Student: How does a binder grip a surface crowded with carboxylates, which are well solvated by water, with only small nonpolar patches between them? That is the problem at this site on a Pseudomonas CdiI immunity protein domain-containing protein.

The target sequence is: MSTKFPELHDFFGAYFHQDWTVEHDAAEQVIDAFLVESDPEDLALVRHELDLLLEQRKGEMELREYLLRELSCYYCYWNEWESGDIWLRHIAKKLDNGI

The starting minibinder, of 84 residues, is: NIILKIQIKIVLLQMRKKRRILYKLGGKIRRIIIAIANGDGGDADDLDKKYKYYLKEFIKYAPIFQELQNKLEYLQIQYIIANQ

Backbone model:
Amino acid sequence: MSTKFPELHDFFGAYFHQDWTVEHDAAEQVIDAFLVESDPEDLALVRHELDLLLEQRKGEMELREYLLRELSCYYCYWNEWESGDIWLRHIAKKLDNGI
Amino acid sequence: NIILKIQIKIVLLQMRKKRRILYKLGGKIRRIIIAIANGDGGDADDLDKKYKYYLKEFIKYAPIFQELQNKLEYLQIQYIIANQ
Repeated sequence: MSTKFPELHDFFGAYFHQDWTVEHDAAEQVIDAFLVESDPEDLALVRHELDLLLEQRKGEMELREYLLRELSCYYCYWNEWESGDIWLRHIAKKLDNGI
Repeated sequence: NIILKIQIKIVLLQMRKKRRILYKLGGKIRRIIIAIANGDGGDADDLDKKYKYYLKEFIKYAPIFQELQNKLEYLQIQYIIANQ
């Protein structure tokens, strides 16, 4: 069964993989690299899938599991952000400003 | 040996970008193959065009990444030798 958010999966898996801290000192640098390195079509697809994910209104613990297990995101956002919803909306805002 | 550390960092940065590109291309290709295998009769011409485009890009970048891996291995060995 394919993931419901393939472009989000590819973004998180490519940029927030298990060893991402070897590549960047901070998660904000990872997001900035994604914005600079990606073509506009990929950014728009990720932006759209973020909206779809946020609309599901997953609870915080469900969202932590989902980001790791389904979307291959190895960033422990809860150490820096109040919730995954807040962190994902931050990414969406950065995409809106960088597109 | 400071020069070698700088060279290793440069190669790692180049590999990082190519790896991210190849990762995304691989995902797009895999999803098209699965769509074809499942008999997704949507826009078959569009699927074929996208497949050919992504495969062409993958074939372009994969050998570049392999050469960077080879260069990294060489530089790491030289770094170890220099620091004996």

Tutor: We can compare each variant with the template, meaning the best design so far. All structures and outcomes here are computed predictions, and none is confirmed by experiment.

Student: What does R19F do, in the binder's first helix?

Tutor: It is predicted to weaken binding. Arg19 forms a salt bridge with target Glu23 and a hydrogen bond to the backbone of target Ala14. Phenylalanine can supply neither, though its own placement is too uncertain to interpret.

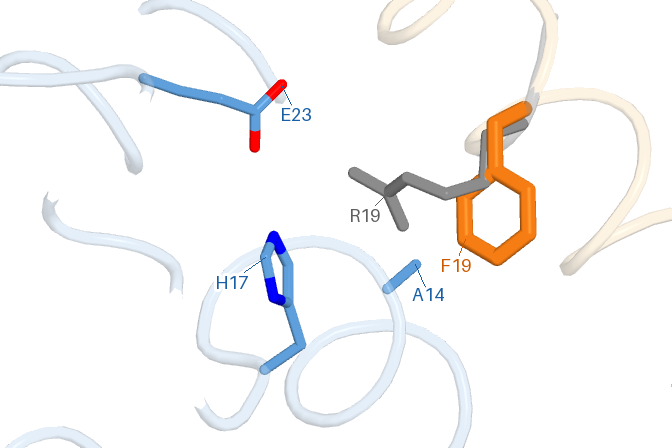
R19F is shown with the old side chain in gray, the new one in orange, and target Ala14, His17 and Glu23 in blue. Only one of the repeated predictions is pictured each time, with dashes for its possible hydrogen bonds; some don't hold up in repeat predictions, and the text doesn't count them.

Student: And Y23W, a turn further along?

Tutor: The modelled interface deteriorates sharply. Tyr23 lies against target Asp10, Gly13 and Ala14. The larger indole may not fit so close to the target helix, but there is no reliable pose to check that against.

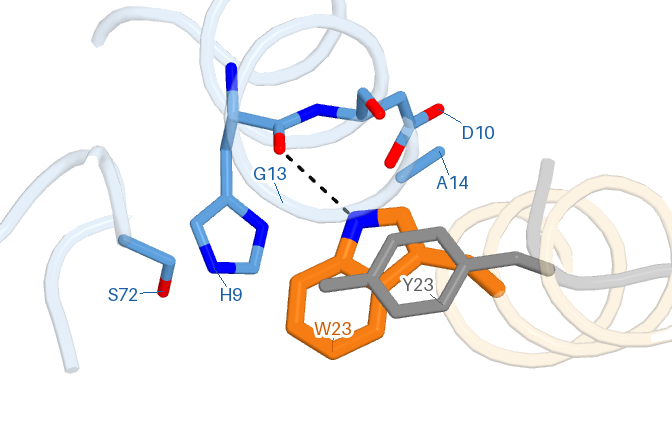
Y23W is shown near target Asp10, Gly13 and Ala14.

Student: What about R16G, in the same helix?

Tutor: This mutation is predicted to strengthen binding and enters the template. Arg16 rests on target Glu23 and hydrogen-bonds to its backbone, whereas glycine hardly reaches it. Meanwhile, binder Leu12 gains contact with target Val22, and binder Lys24 with target Tyr15, although binder Arg20 loses its hydrogen bond to target His24. Removing bulk may let the helix settle better.

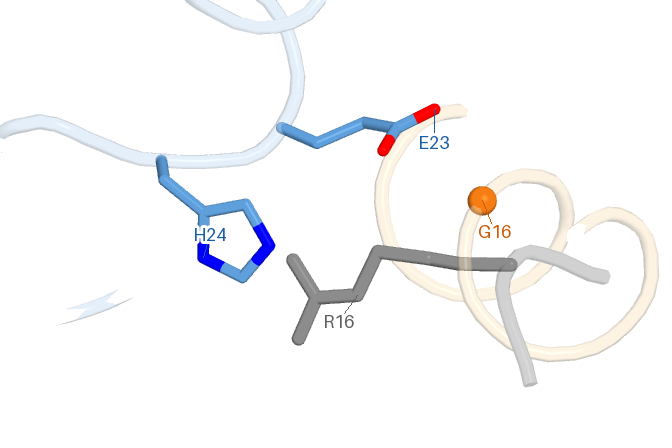
R16G is shown beside target Glu23 and His24.

Student: How does Y23K fare?

Tutor: Predicted binding is about the same, so tyrosine stays. Lysine still lies against target Asp10 and Ala14, though no longer Gly13. The binder shifts, bringing its Leu13 onto target Val22 and taking its Lys24 off target Tyr15, so gains may offset losses.

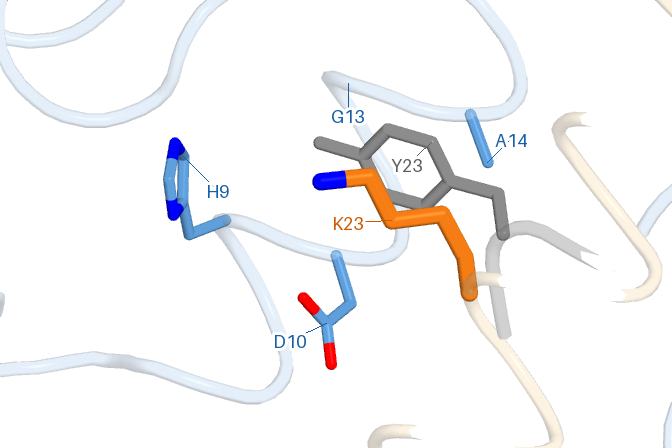
Y23K is shown with target His9, Asp10, Gly13 and Ala14.

Student: What happens with G16E?

Tutor: The modelled interface deteriorates. Glutamate adds a hydrogen bond to target His17, but it also presses a negative charge against target Glu23. Repulsion probably outweighs the new bond.

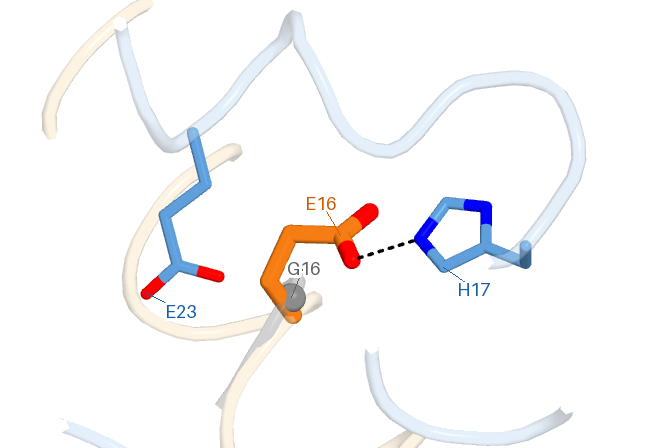
G16E is shown near target His17 and Glu23.

Student: And Y23S+K24R?

Tutor: Together they are predicted to weaken binding. Serine only grazes target Ala14, giving up the ring's packing. Arginine fails to reproduce the hydrogen bonds from Lys24 to target Tyr15 and Ser38. Either loss could be responsible.

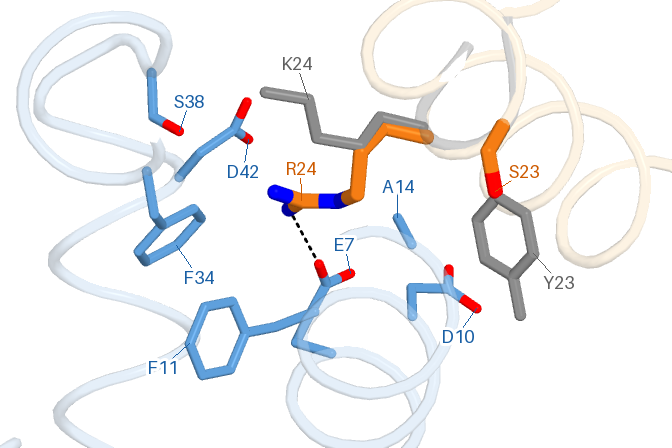
Y23S+K24R is shown with target residues including Asp10, Ala14, Ser38 and Asp42.

Student: What does Q76T do, in the second helix?

Tutor: It leaves the modelled interface essentially unchanged and is not kept. Neither glutamine nor threonine makes lasting contact with the target.

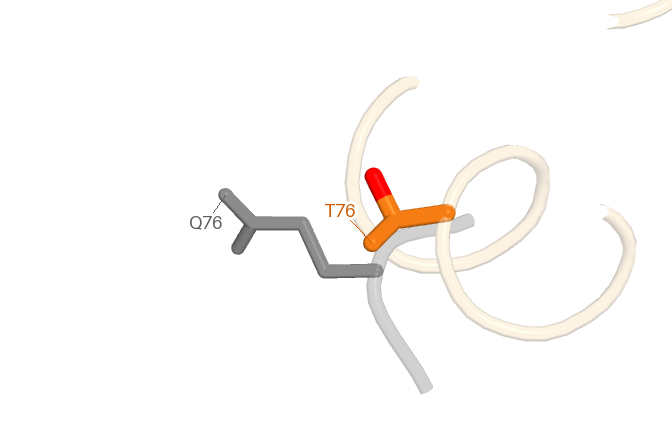
Q76T is shown with no target residue close enough to draw.

Student: How about K9H+I34M, toward opposite ends of the first helix?

Tutor: The modelled interface improves, and both mutations join the template. His9 packs against target Val22, where Lys9 hydrogen-bonds to the backbone. Ile34 just brushes target Met1, and Met34 has no stable partner. Elsewhere, binder Leu12, Leu13 and Arg19 gain packing on target Asp19, Val22 and Ala14 respectively, while binder Arg31 lets go of target Pro6 and Asp10. This variant cannot tell us which mutation matters.

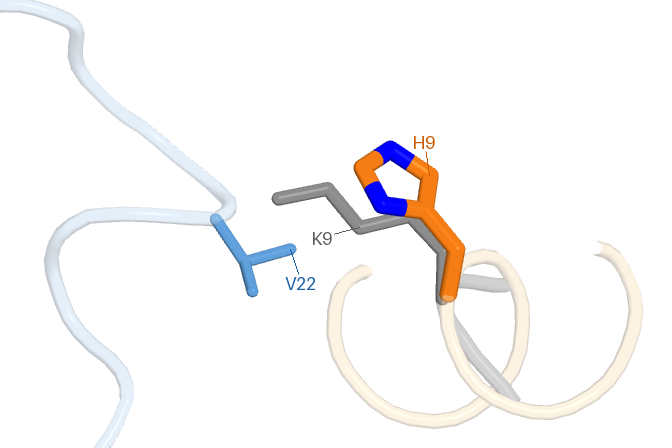
K9H is shown beside target Val22, with the old binder laid onto the new pose.

Student: And L72R, in the second helix?

Tutor: It is predicted to strengthen binding, so it is carried forward. Leucine has no persistent target contact, and arginine only skims target Asp19. Binder Lys24 also trades target Ser38 and Asp42 for a salt bridge with Asp39. Extra positive charge near an acidic surface may help, but the direct contact explains little.

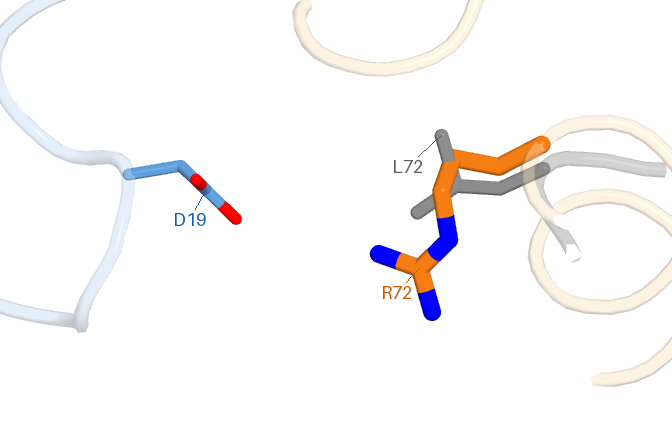
L72R is shown near target Asp19.

Student: What if H9K restores the lysine?

Tutor: Predicted binding hardly changes, and His9 stays. Both side chains lie against target Val22, suggesting that histidine itself is not essential in this template.

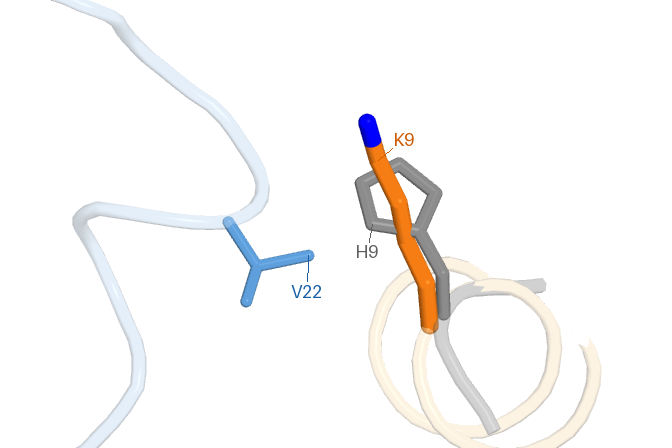
H9K is shown beside target Val22.

Student: What about I36K, late in the first helix?

Tutor: The modelled interface holds level, so the template stands. Neither residue engages the target, and added positive charge evidently does not help everywhere.

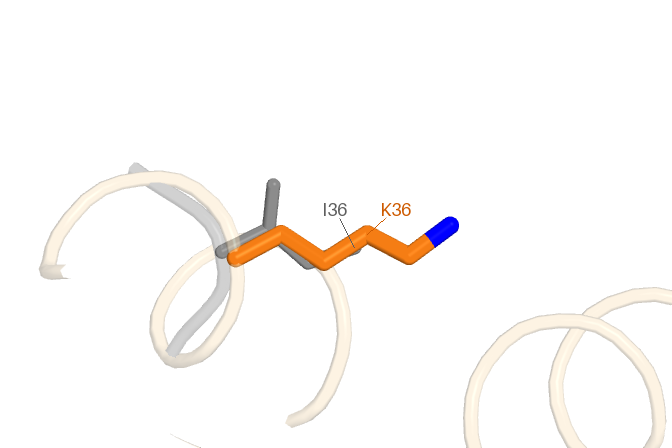
I36K is shown without any nearby target residue.

Student: How does Y23K+R30H turn out?

Tutor: It is predicted to weaken binding greatly. Lys23 keeps contact with target Ala14 and forms a salt bridge with Asp10. However, His30 loses what Arg30 provides from the first helix: packing on target Pro6 and salt bridges with Glu7 and Asp10. Since Y23K alone is neutral in an earlier template, suspicion falls on R30H, though the combination may matter.

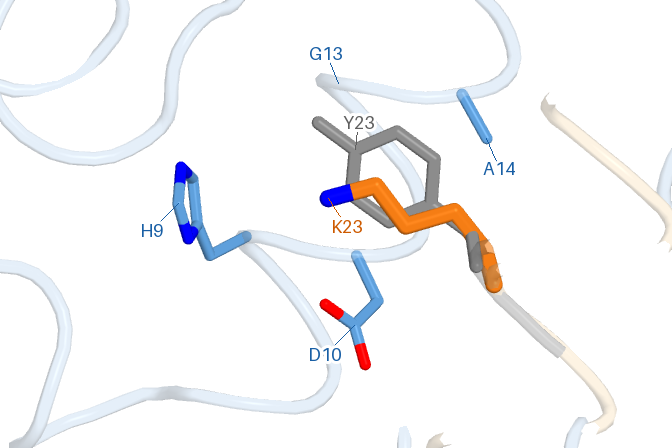
Y23K is shown among target His9, Asp10, Gly13 and Ala14.

Student: And L25I?

Tutor: There is no appreciable change in predicted binding, and leucine remains. Although this position is on the first helix, neither isomer has a steady contact with the target.

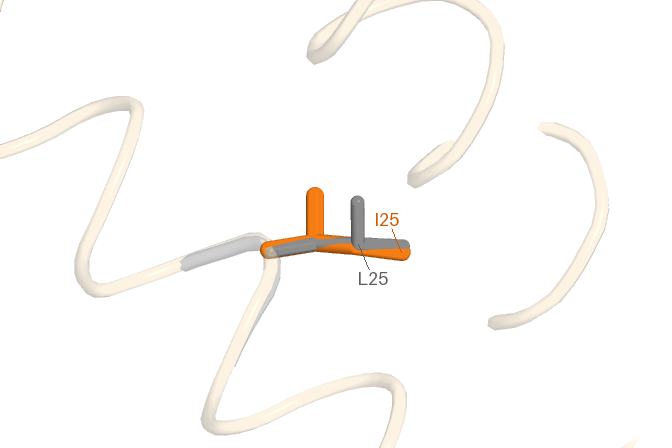
L25I is shown with no target residue in drawing range.

Student: What does the charge reversal R31E do?

Tutor: The modelled interface deteriorates. Arg31 forms salt bridges with target Glu7, Glu41 and Asp42 and leans on Leu45. Glutamate instead puts a like charge beside Glu7 and Asp42, which probably repel it. Binder Arg20 and Lys28 also lose their bridges to target Glu37 and Glu41 respectively.

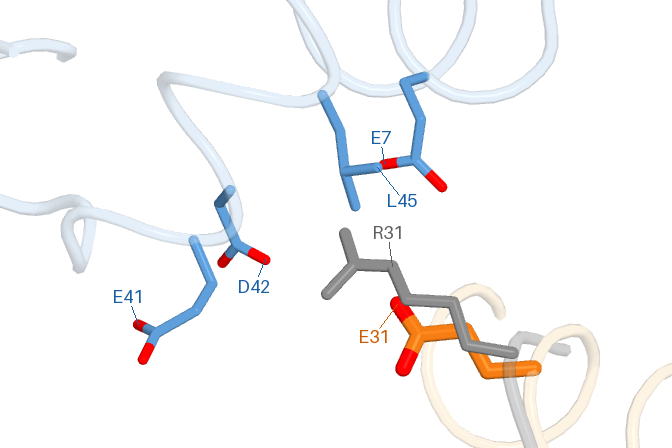
R31E is shown with target Glu7, Glu41, Asp42 and Leu45.

Student: And L13N, earlier in that helix?

Tutor: This mutation is predicted to weaken binding by a wide margin. Leu13 nestles against target Val22 and Glu23, while asparagine scarcely meets either. The two side chains are similar in size, so the likely cause is that a polar amide cannot replace leucine's hydrophobic packing.

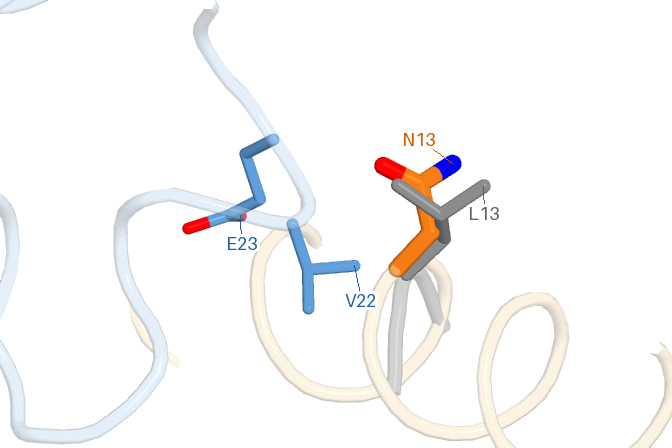
L13N is shown beside target Val22 and Glu23.

Student: What comes of K24R+R72Y?

Tutor: With this pair, the modelled interface deteriorates. Position 24 exchanges its salt bridge to target Asp39 for one to Asp42, adding a hydrogen bond to Ser38 and packing on Ala14 and Phe34. Tyr72 has no stable contact. The binder shifts, its His9 and Leu13 leaving target Val22 and its Leu12 leaving target Asp19. Local gains may thus cost packing elsewhere, though neither mutation can be blamed alone.

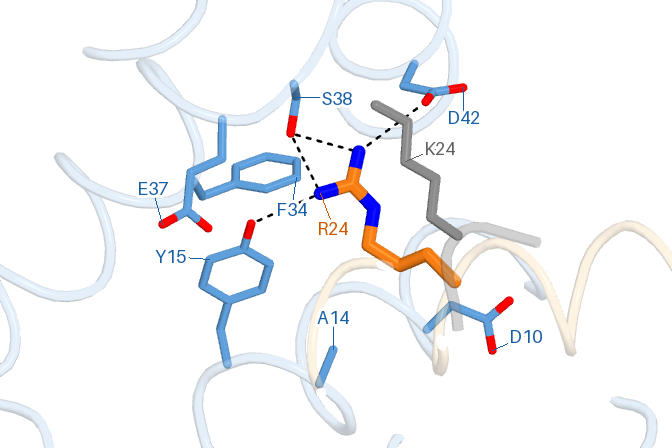
K24R is shown with target residues including Ala14, Phe34, Ser38 and Asp42.

Student: And H9K+Q66I?

Tutor: Predicted binding stays much the same, and neither is adopted. Lysine again takes over histidine's contact with target Val22, while position 66, in the second helix, stays unengaged with either residue.

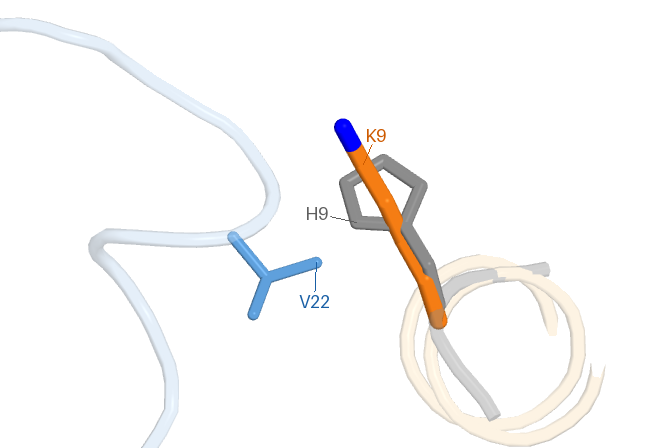
H9K is shown next to target Val22.

Student: Which design is best overall?

Tutor: The template carrying K9H+R16G+I34M+L72R. It is predicted to bind far better than the start, and its interface is modelled with confidence.

Its sequence is: NIILKIQIHIVLLQMGKKRRILYKLGGKIRRIIMAIANGDGGDADDLDKKYKYYLKEFIKYAPIFQELQNKREYLQIQYIIANQ

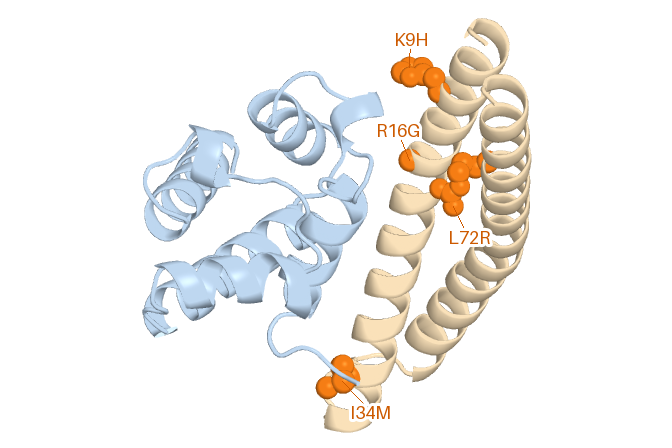
The whole final complex is shown with the target in pale blue, the binder in pale orange, and side chains that differ from the start as orange spheres.

Student: So what does this target want from a binder?

Tutor: The predictions favor a helix that combines positive charge with close nonpolar packing. Binder Arg20 pairs with target Glu23 and Glu37, and binder Lys24, Lys28, Arg30 and Arg31 cover the acidic surface formed by target Glu7, Asp10, Asp39, Glu41 and Asp42. A second-helix arginine at 72 also helps.

For packing, they favor binder Leu12 and especially Leu13 against target Val22, with histidine or lysine at 9. Binder Arg19 and Tyr23 cover the area around target Ala14, with lysine tolerated at 23 as a single mutation. At 16, glycine does better than arginine or glutamate.

They disfavor acidic residues at binder positions 16 and 31, phenylalanine at 19, tryptophan at 23 and asparagine at 13, along with combinations that give up Arg30 or pull the helix away from target Val22.